The target is a bacterial transcriptional regulator of the XRE family.

Target sequence: MAAESAKELRALGEAIRAGRKTLGLSQEDFAERCDVHRTYVGQVERGEKNISFTNVLRIARAIGQKPSVLLGKAGL

Starting antibody Fv: VH: QITLKESGPTLVKPTQTLTLTCTFSGFSPDPDFEIDSWIRQPPGKALEWLALIDYAGKKYNNPSLKSRLTVTKDTSKNQVVLTMTNMDPVDTATYYCARAYELFSLKYWGQGTLVTVSS VL: DIQMTQSPSSLSTSVGDRVTITCRASQGNVIYLAWYQQKPGKAPKLLIYEASKLHSGVASRFSGSGSGTDFTFTISSLQPEDVATYFCQQFYMMRYTFGQGTKLEIK

Structure prediction before any mutation:
Amino acid sequence: MAAESAKELRALGEAIRAGRKTLGLSQEDFAERCDVHRTYVGQVERGEKNISFTNVLRIARAIGQKPSVLLGKAGL
Amino acid sequence: QITLKESGPTLVKPTQTLTLTCTFSGFSPDPDFEIDSWIRQPPGKALEWLALIDYAGKKYNNPSLKSRLTVTKDTSKNQVVLTMTNMDPVDTATYYCARAYELFSLKYWGQGTLVTVSS
Amino acid sequence: DIQMTQSPSSLSTSVGDRVTITCRASQGNVIYLAWYQQKPGKAPKLLIYEASKLHSGVASRFSGSGSGTDFTFTISSLQPEDVATYFCQQFYMMRYTFGQGTKLEIK
């Protein structure tokens, strides 16, 4: 579970980073849209945080994608 | 299923301001992720994106026309309005509104309205 | 400056032929790439989204492929009703950019 969760969290982080970059948003601008700290965005994108479901929803909305689409891009 | 319809003047004189309204009807499949755009097409030419208003209410204009364009959205009336200042004969085109959702493809289009700019 | 370059600009071929249209983006690793069909006097109709995904209700003879900056739209067996202009389109940096279009005709 922990090792598999680390892989999933990195894949999700990469999908989030791609979504943010496609919109042309800095990590700081993206953090504002998600109502989170800027350092949290960096940590999530690198897969360093066990992201809550609530934060997945916030991030998906900020990217303009349904949560299912975002998770799908991450292989989940 | 939603439908979109453009309305406004079909003839405008040079230097006048064009105001077009897009009215949405029907049920939006995802009201929290709507991205609404205005796009034009001069007769026989390529489509040109003008402006959008995203799901968070933020507005983005085509940089080549930036100062001439204003887009607003009134969710209570199901309308998106484009204002374009200082019209010129080269702005003669069919004007479309279109809506995207996830994945940003322009899934729903209005029928278009031809706007002619001449004296 | 973001540009989409389509090739060819026009194409005349026969019913049953395989049609290939290409689209090249001037920059970036393009993800949100779509293809549209437009018949005279009508609004564009979405065919393909995210480079290769067929929109609901679109005939299976239409397909898309590619990644990065180079994308291909294919009609496996041209039908008479496919006479139209075809456009690629990219969404990037909160902007839509369209290719100049490919006018498809039947000989």

All structures and binding effects here are computed predictions, not laboratory measurements.

The first trial, VH A56K + VL M93I (each chain is numbered sequentially), is predicted to strengthen binding greatly. VH A56 only grazes target R33, whereas the lysine forms a salt bridge with target D35, despite lying near the like-charged target R58. The backbone hydrogen bond of VL 93 moves from target T22 to L23. Contacts also rearrange elsewhere, so the source of the gain is unclear. Both edits are carried forward.

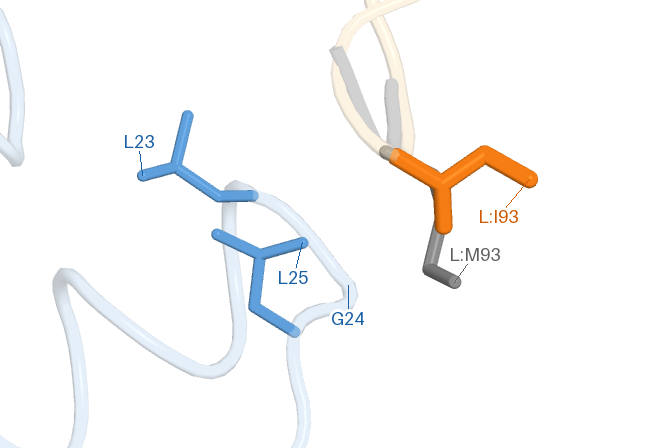
VL M93I beside target L23, G24 and L25, with the old side chain gray, the new one orange and the target blue. In every panel, a dashed line is a polar contact in that particular model; some don't hold up in repeat predictions, and the text doesn't count them.

With VH D32F + VL V30T + VL I93M, predicted affinity increases. VH 32 trades a salt bridge to target R61 for a faint touch on Q65, VL 30 makes no lasting contact, and the VL 93 backbone returns to target T22. These contacts hardly explain the gain, though VH E102 now rests against target K66 and VL Y92 against target T22. This becomes the best design so far.

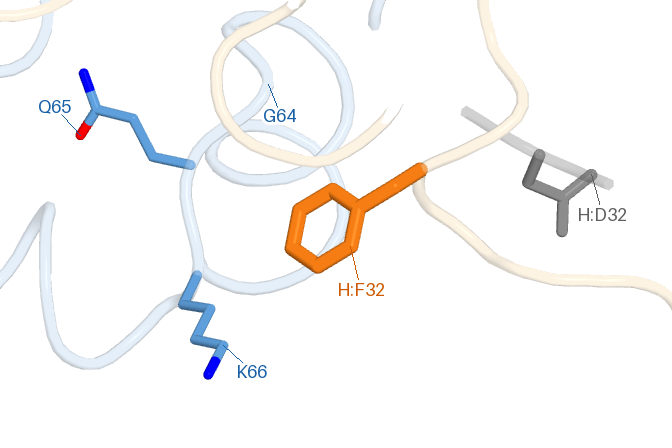
VH D32F near target G64, Q65 and K66.

VH E102D + VL F91Y is predicted to be severely damaging. Beforehand, VH E102 pairs with target K66 and VL F91 lies against target L23. A shorter acid may not reach the lysine, and a hydroxyl may suit the leucine poorly, but the variant cannot be placed reliably enough to tell. Neither edit is kept.

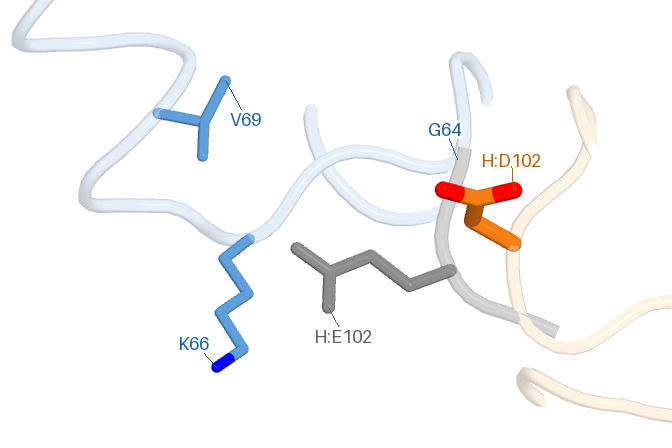
VH E102D laid onto the earlier pose, near target G64, K66 and V69.

Predicted affinity is much lower for VH F104L + VL E50P, which is set aside. The VH F104 ring, in CDR-H3, sits against target L23, I63 and G64; leucine only skims the area, suggesting that it fills this nonpolar patch less well. VL 50 also loses a marginal contact with target K73.

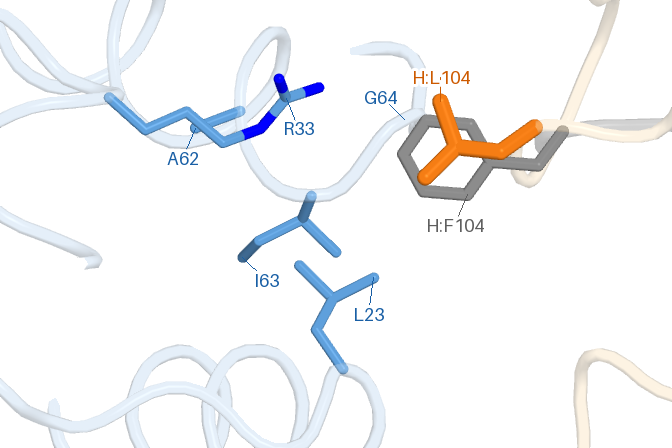
VH F104L among target L23, I63 and G64.

VH P31W + VH F32S + VH K58Y is predicted to weaken binding and is dropped. Tryptophan, like proline, merely brushes target R61. VH S32 gains a backbone hydrogen bond with target R61, and VH Y58 a hydrogen bond to target E32, so the contacts leave the decline unexplained.

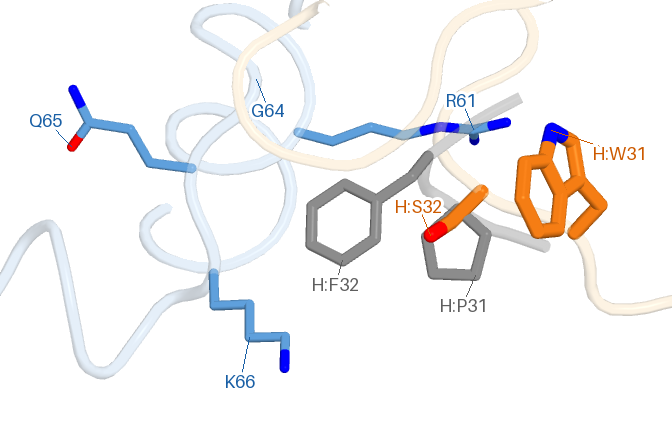
VH P31W + VH F32S near target R61 and Q65.

With VL Y92E + VL M93Y, predicted affinity decreases. Both CDR-L3 positions keep their partners: VL 92 leans on target T22, while VL 93 bonds to the T22 backbone and touches target G24. Nothing in these contacts accounts for the loss, and the edits are discarded.

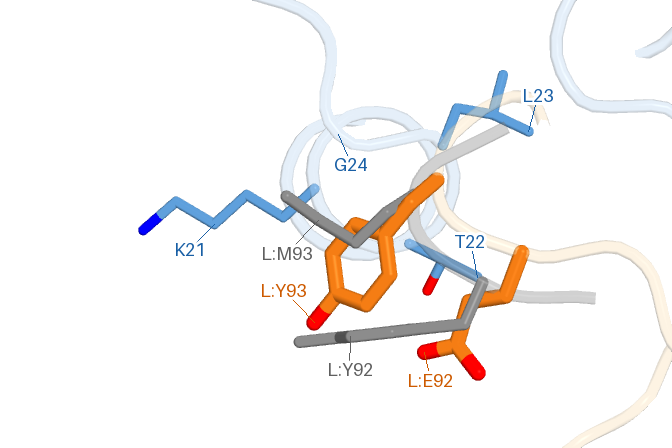
VL Y92E + VL M93Y along target K21 to G24.

The trial of VH F32W + VH E34D + VH E102D gives lower predicted affinity and is not retained. Tryptophan reaches further than phenylalanine, covering target L57, A60, R61 and P67, while VH 34 stays out of contact. However, the shortened VH 102 loses its packing and salt bridge with target K66, which may outweigh the added surface.

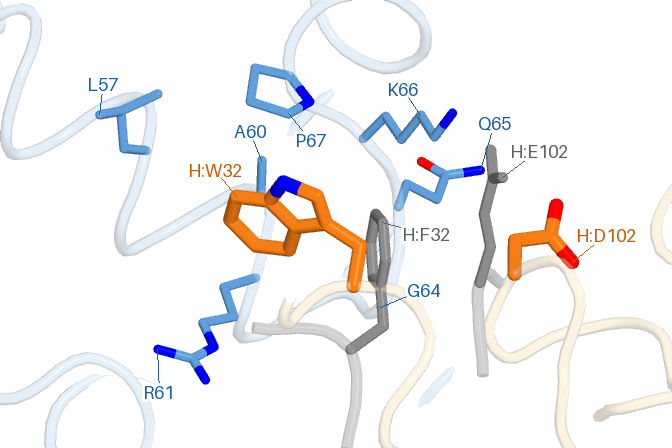
VH F32W + VH E102D with target L57, R61, K66 and P67.

VH L103K + VL Y92P is predicted to weaken binding sharply. VH 103 keeps its backbone bond to target G64 but leaves Q65. Proline gives up the tyrosine's contact with target T22, and neighboring VL M93 and M94 lose backbone bonds to target T22 and L23, perhaps because proline constrains the loop. The best design so far stands.

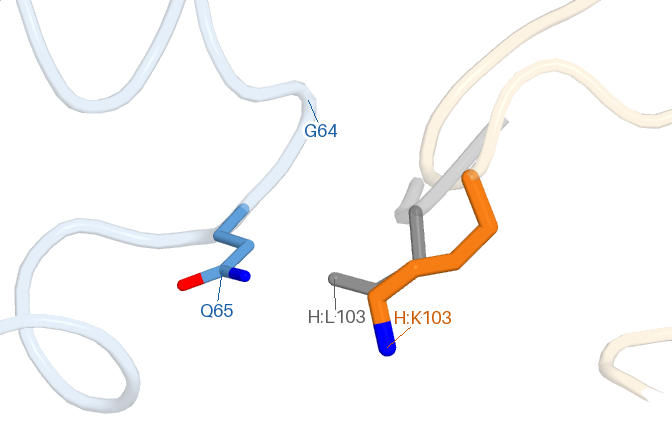
VH L103K beside target G64 and Q65.

Predicted affinity decreases steeply with VH D54W + VL E50Y + VL M93L, so none is kept. Tryptophan lies against target R33 and A62 but cannot reproduce the aspartate's salt bridge to R33, a plausible cost. VL Y50 gains a hydrogen bond to target K73, VL 93 switches its backbone bond from target T22 to L23, and VH E102 loses its salt bridge.

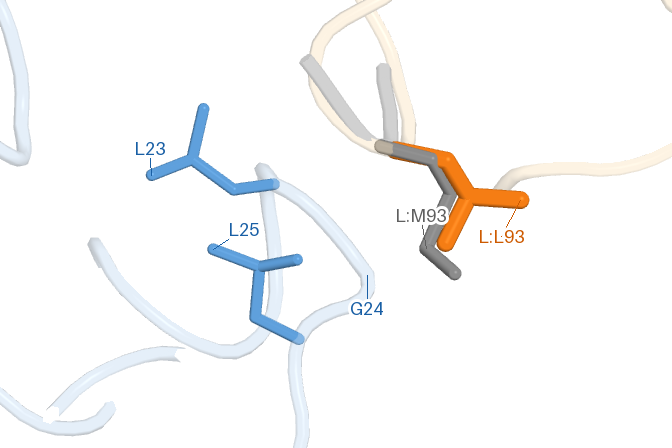
VL M93L beside target L23, G24 and L25.

VH F104N + VL M94S is predicted to be highly damaging and is rejected. The original side chains both touch target L23, with VL M94 also reaching target L25. Small polar replacements probably cover these leucines poorly, although no dependable bound structure emerges to confirm it.

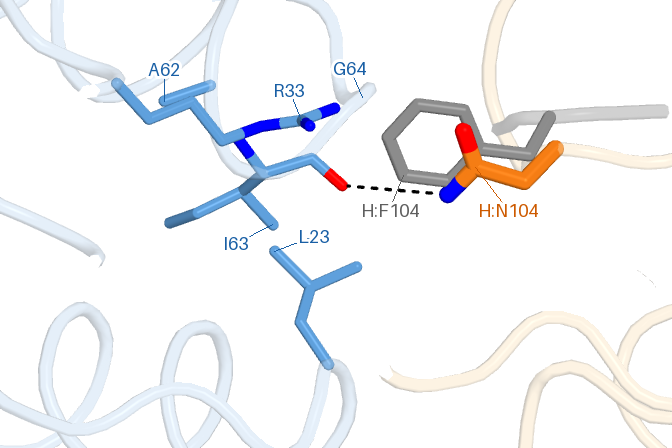
VH F104N with target L23, I63 and G64.

For VH F104V + VL F91S + VL M93T, predicted affinity is far lower. The edits remove two aromatic rings from target L23 and shorten the side chain beside target G24. Lost nonpolar packing is a reasonable guess, but the variant's position on the target is uncertain. It goes no further.

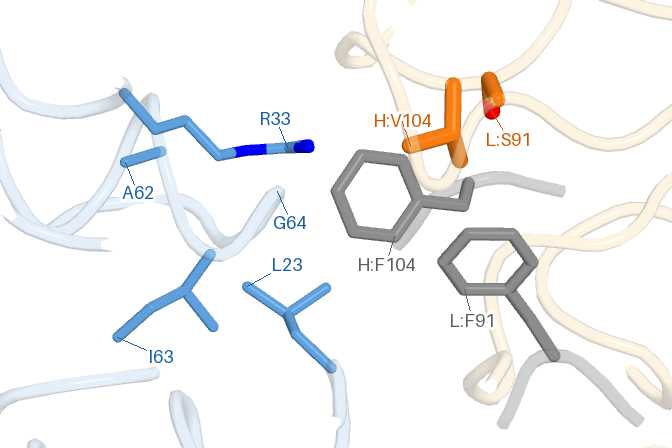
VH F104V + VL F91S around target L23 and I63.

VH E102M + VL I31H is predicted to be damaging and is left behind. Uncharged methionine loses both the salt bridge and the packing against target K66. Histidine gains contact with target T22, where isoleucine only brushes Q65 and K73, but CDR-L3 loses backbone bonds to the target. Either loss could contribute.

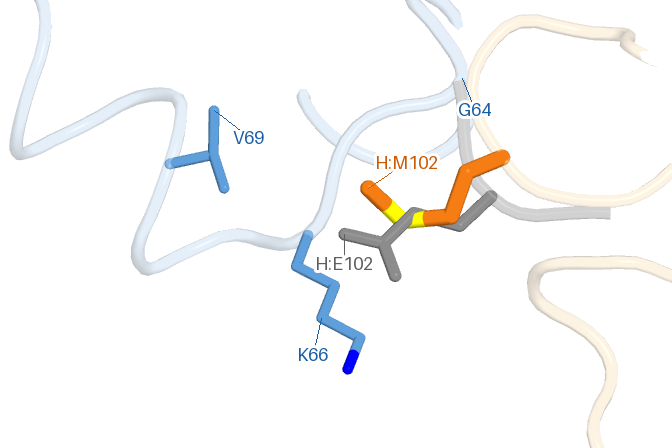
VH E102M near target G64, K66 and V69.

With VH F104V + VL K53F, predicted affinity decreases greatly. Valine scarcely reaches target I63 and G64 and no longer meets L23. The antibody shifts, and VH E102 parts from target K66. Previously unengaged, VL 53 now rests on target K66 and V69, apparently without compensating. Both edits are dropped.

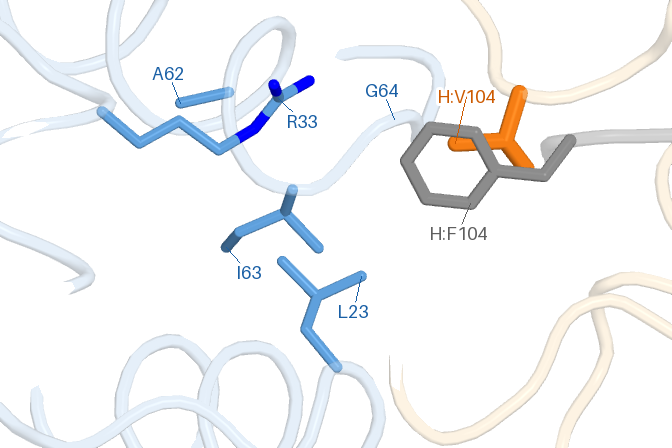
VH F104V facing target L23, I63 and G64.

VH D54E + VH Y55F + VH F104D is predicted to weaken binding severely and is discarded. The two conservative edits preserve the salt bridge to target R33 and the packing on target R61. VH D104, however, makes no stable contact, the antibody shifts, and VH L103 loses its backbone bond to target G64. A charge facing the nonpolar patch is the likeliest cause, though it is not tested alone.

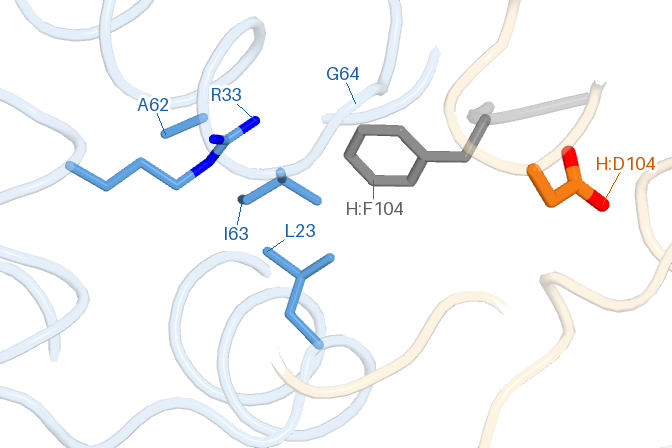
VH F104D with target L23, R33 and I63.

Predicted affinity is much lower with VH F104L + VL F91Y, which is not adopted. VL Y91 still touches target L23, but VH L104 retains only target G64, losing L23 and I63. Since leucine is also hydrophobic, the size and flat shape of phenylalanine appear to matter too.

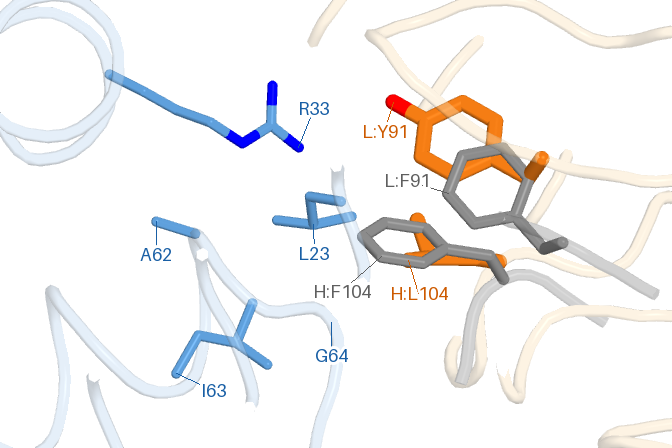
VH F104L + VL F91Y around target L23, I63 and G64.

VH E102K + VL K53G lowers predicted affinity and is set aside. VL 53 has no lasting target contact before or after. At VH 102, the glutamate paired with target K66 becomes a lysine without a partner, consistent with lost packing and repulsion between like charges.

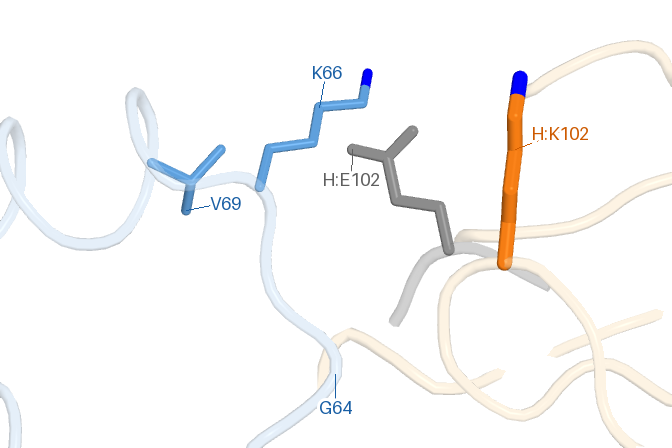
VH E102K near target G64, K66 and V69.

VH D54Y + VH K56W is predicted to be strongly damaging. Tyrosine touches and hydrogen-bonds to target R33 but forfeits the salt bridge. Tryptophan gives up the lysine's links to target E32 and D35 and only grazes R33 and R61. Two bulky rings in CDR-H2 may suit this charged surface poorly, and neither is kept.

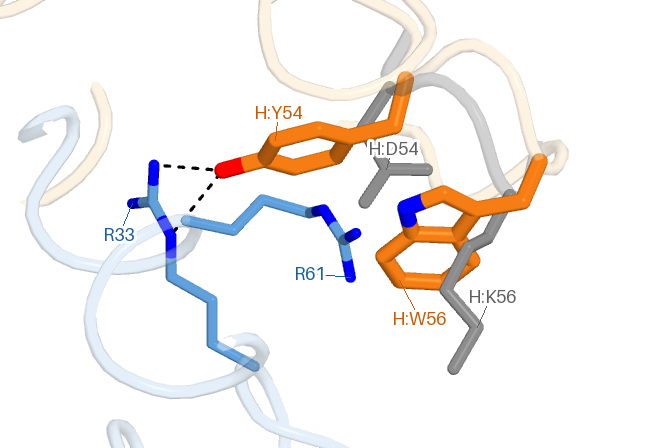
VH D54Y + VH K56W near target R33 and R61.

VH K56A + VH Y101L is predicted to be advantageous, and both edits are kept. Alanine surrenders the links to target E32 and D35, and VH 101 makes no steady contact as either residue, so the benefit may be indirect. VH F32 now meets target L57, VH F33 meets target R61, and VH Y55 hydrogen-bonds to target R33, although VH E102 loses its salt bridge.

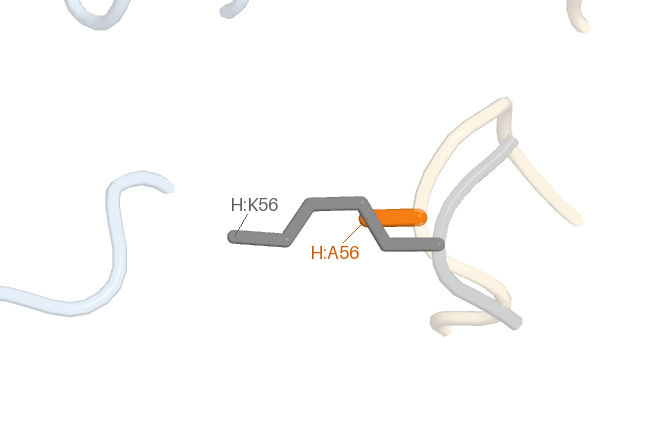
VH K56A, with no target residue close enough to be drawn.

This is the best design overall: VH: QITLKESGPTLVKPTQTLTLTCTFSGFSPDPFFEIDSWIRQPPGKALEWLALIDYAGKKYNNPSLKSRLTVTKDTSKNQVVLTMTNMDPVDTATYYCARALELFSLKYWGQGTLVTVSS VL: DIQMTQSPSSLSTSVGDRVTITCRASQGNTIYLAWYQQKPGKAPKLLIYEASKLHSGVASRFSGSGSGTDFTFTISSLQPEDVATYFCQQFYMMRYTFGQGTKLEIK

It differs from the start by VH D32F + VH Y101L + VL V30T, with much higher predicted affinity and a confidently modelled interface.

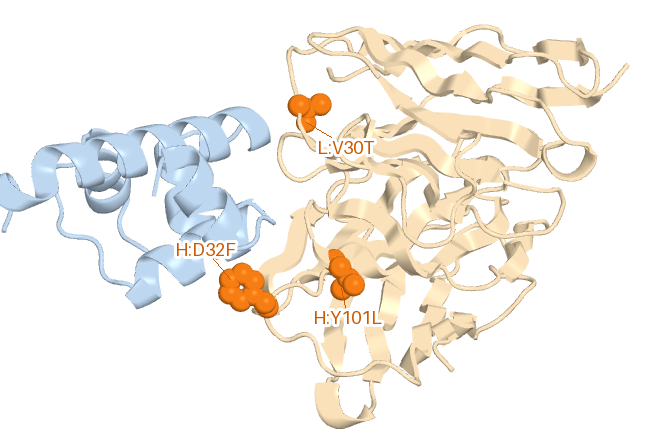
The whole final complex, with the target pale blue, the binder pale orange and side chains that differ from the start as orange spheres.

The predictions favor a nonpolar center, with VH F104 on target L23, I63 and G64, supported by VL Y32 and VL F91. Alongside it, the large side chains of VL Y92, M93 and M94 cover target T22 to L25, while backbone hydrogen bonds join VL M93 to target L23 and VH L103 to target G64. Aromatic VH F32, F33 and Y55 surround target R61.

Acids are favored at two positions: VH D54 pairs with target R33, and VH E102 reaches target K66, keeping that contact even without a salt bridge. VH 56 can remain small.

Because edits always come in groups, each preference is an inference. Still, the predictions argue against a smaller or polar residue at VH 104, a bulky ring at VH 54, a shortened, neutral or positive side chain at VH 102, and proline at VL 92.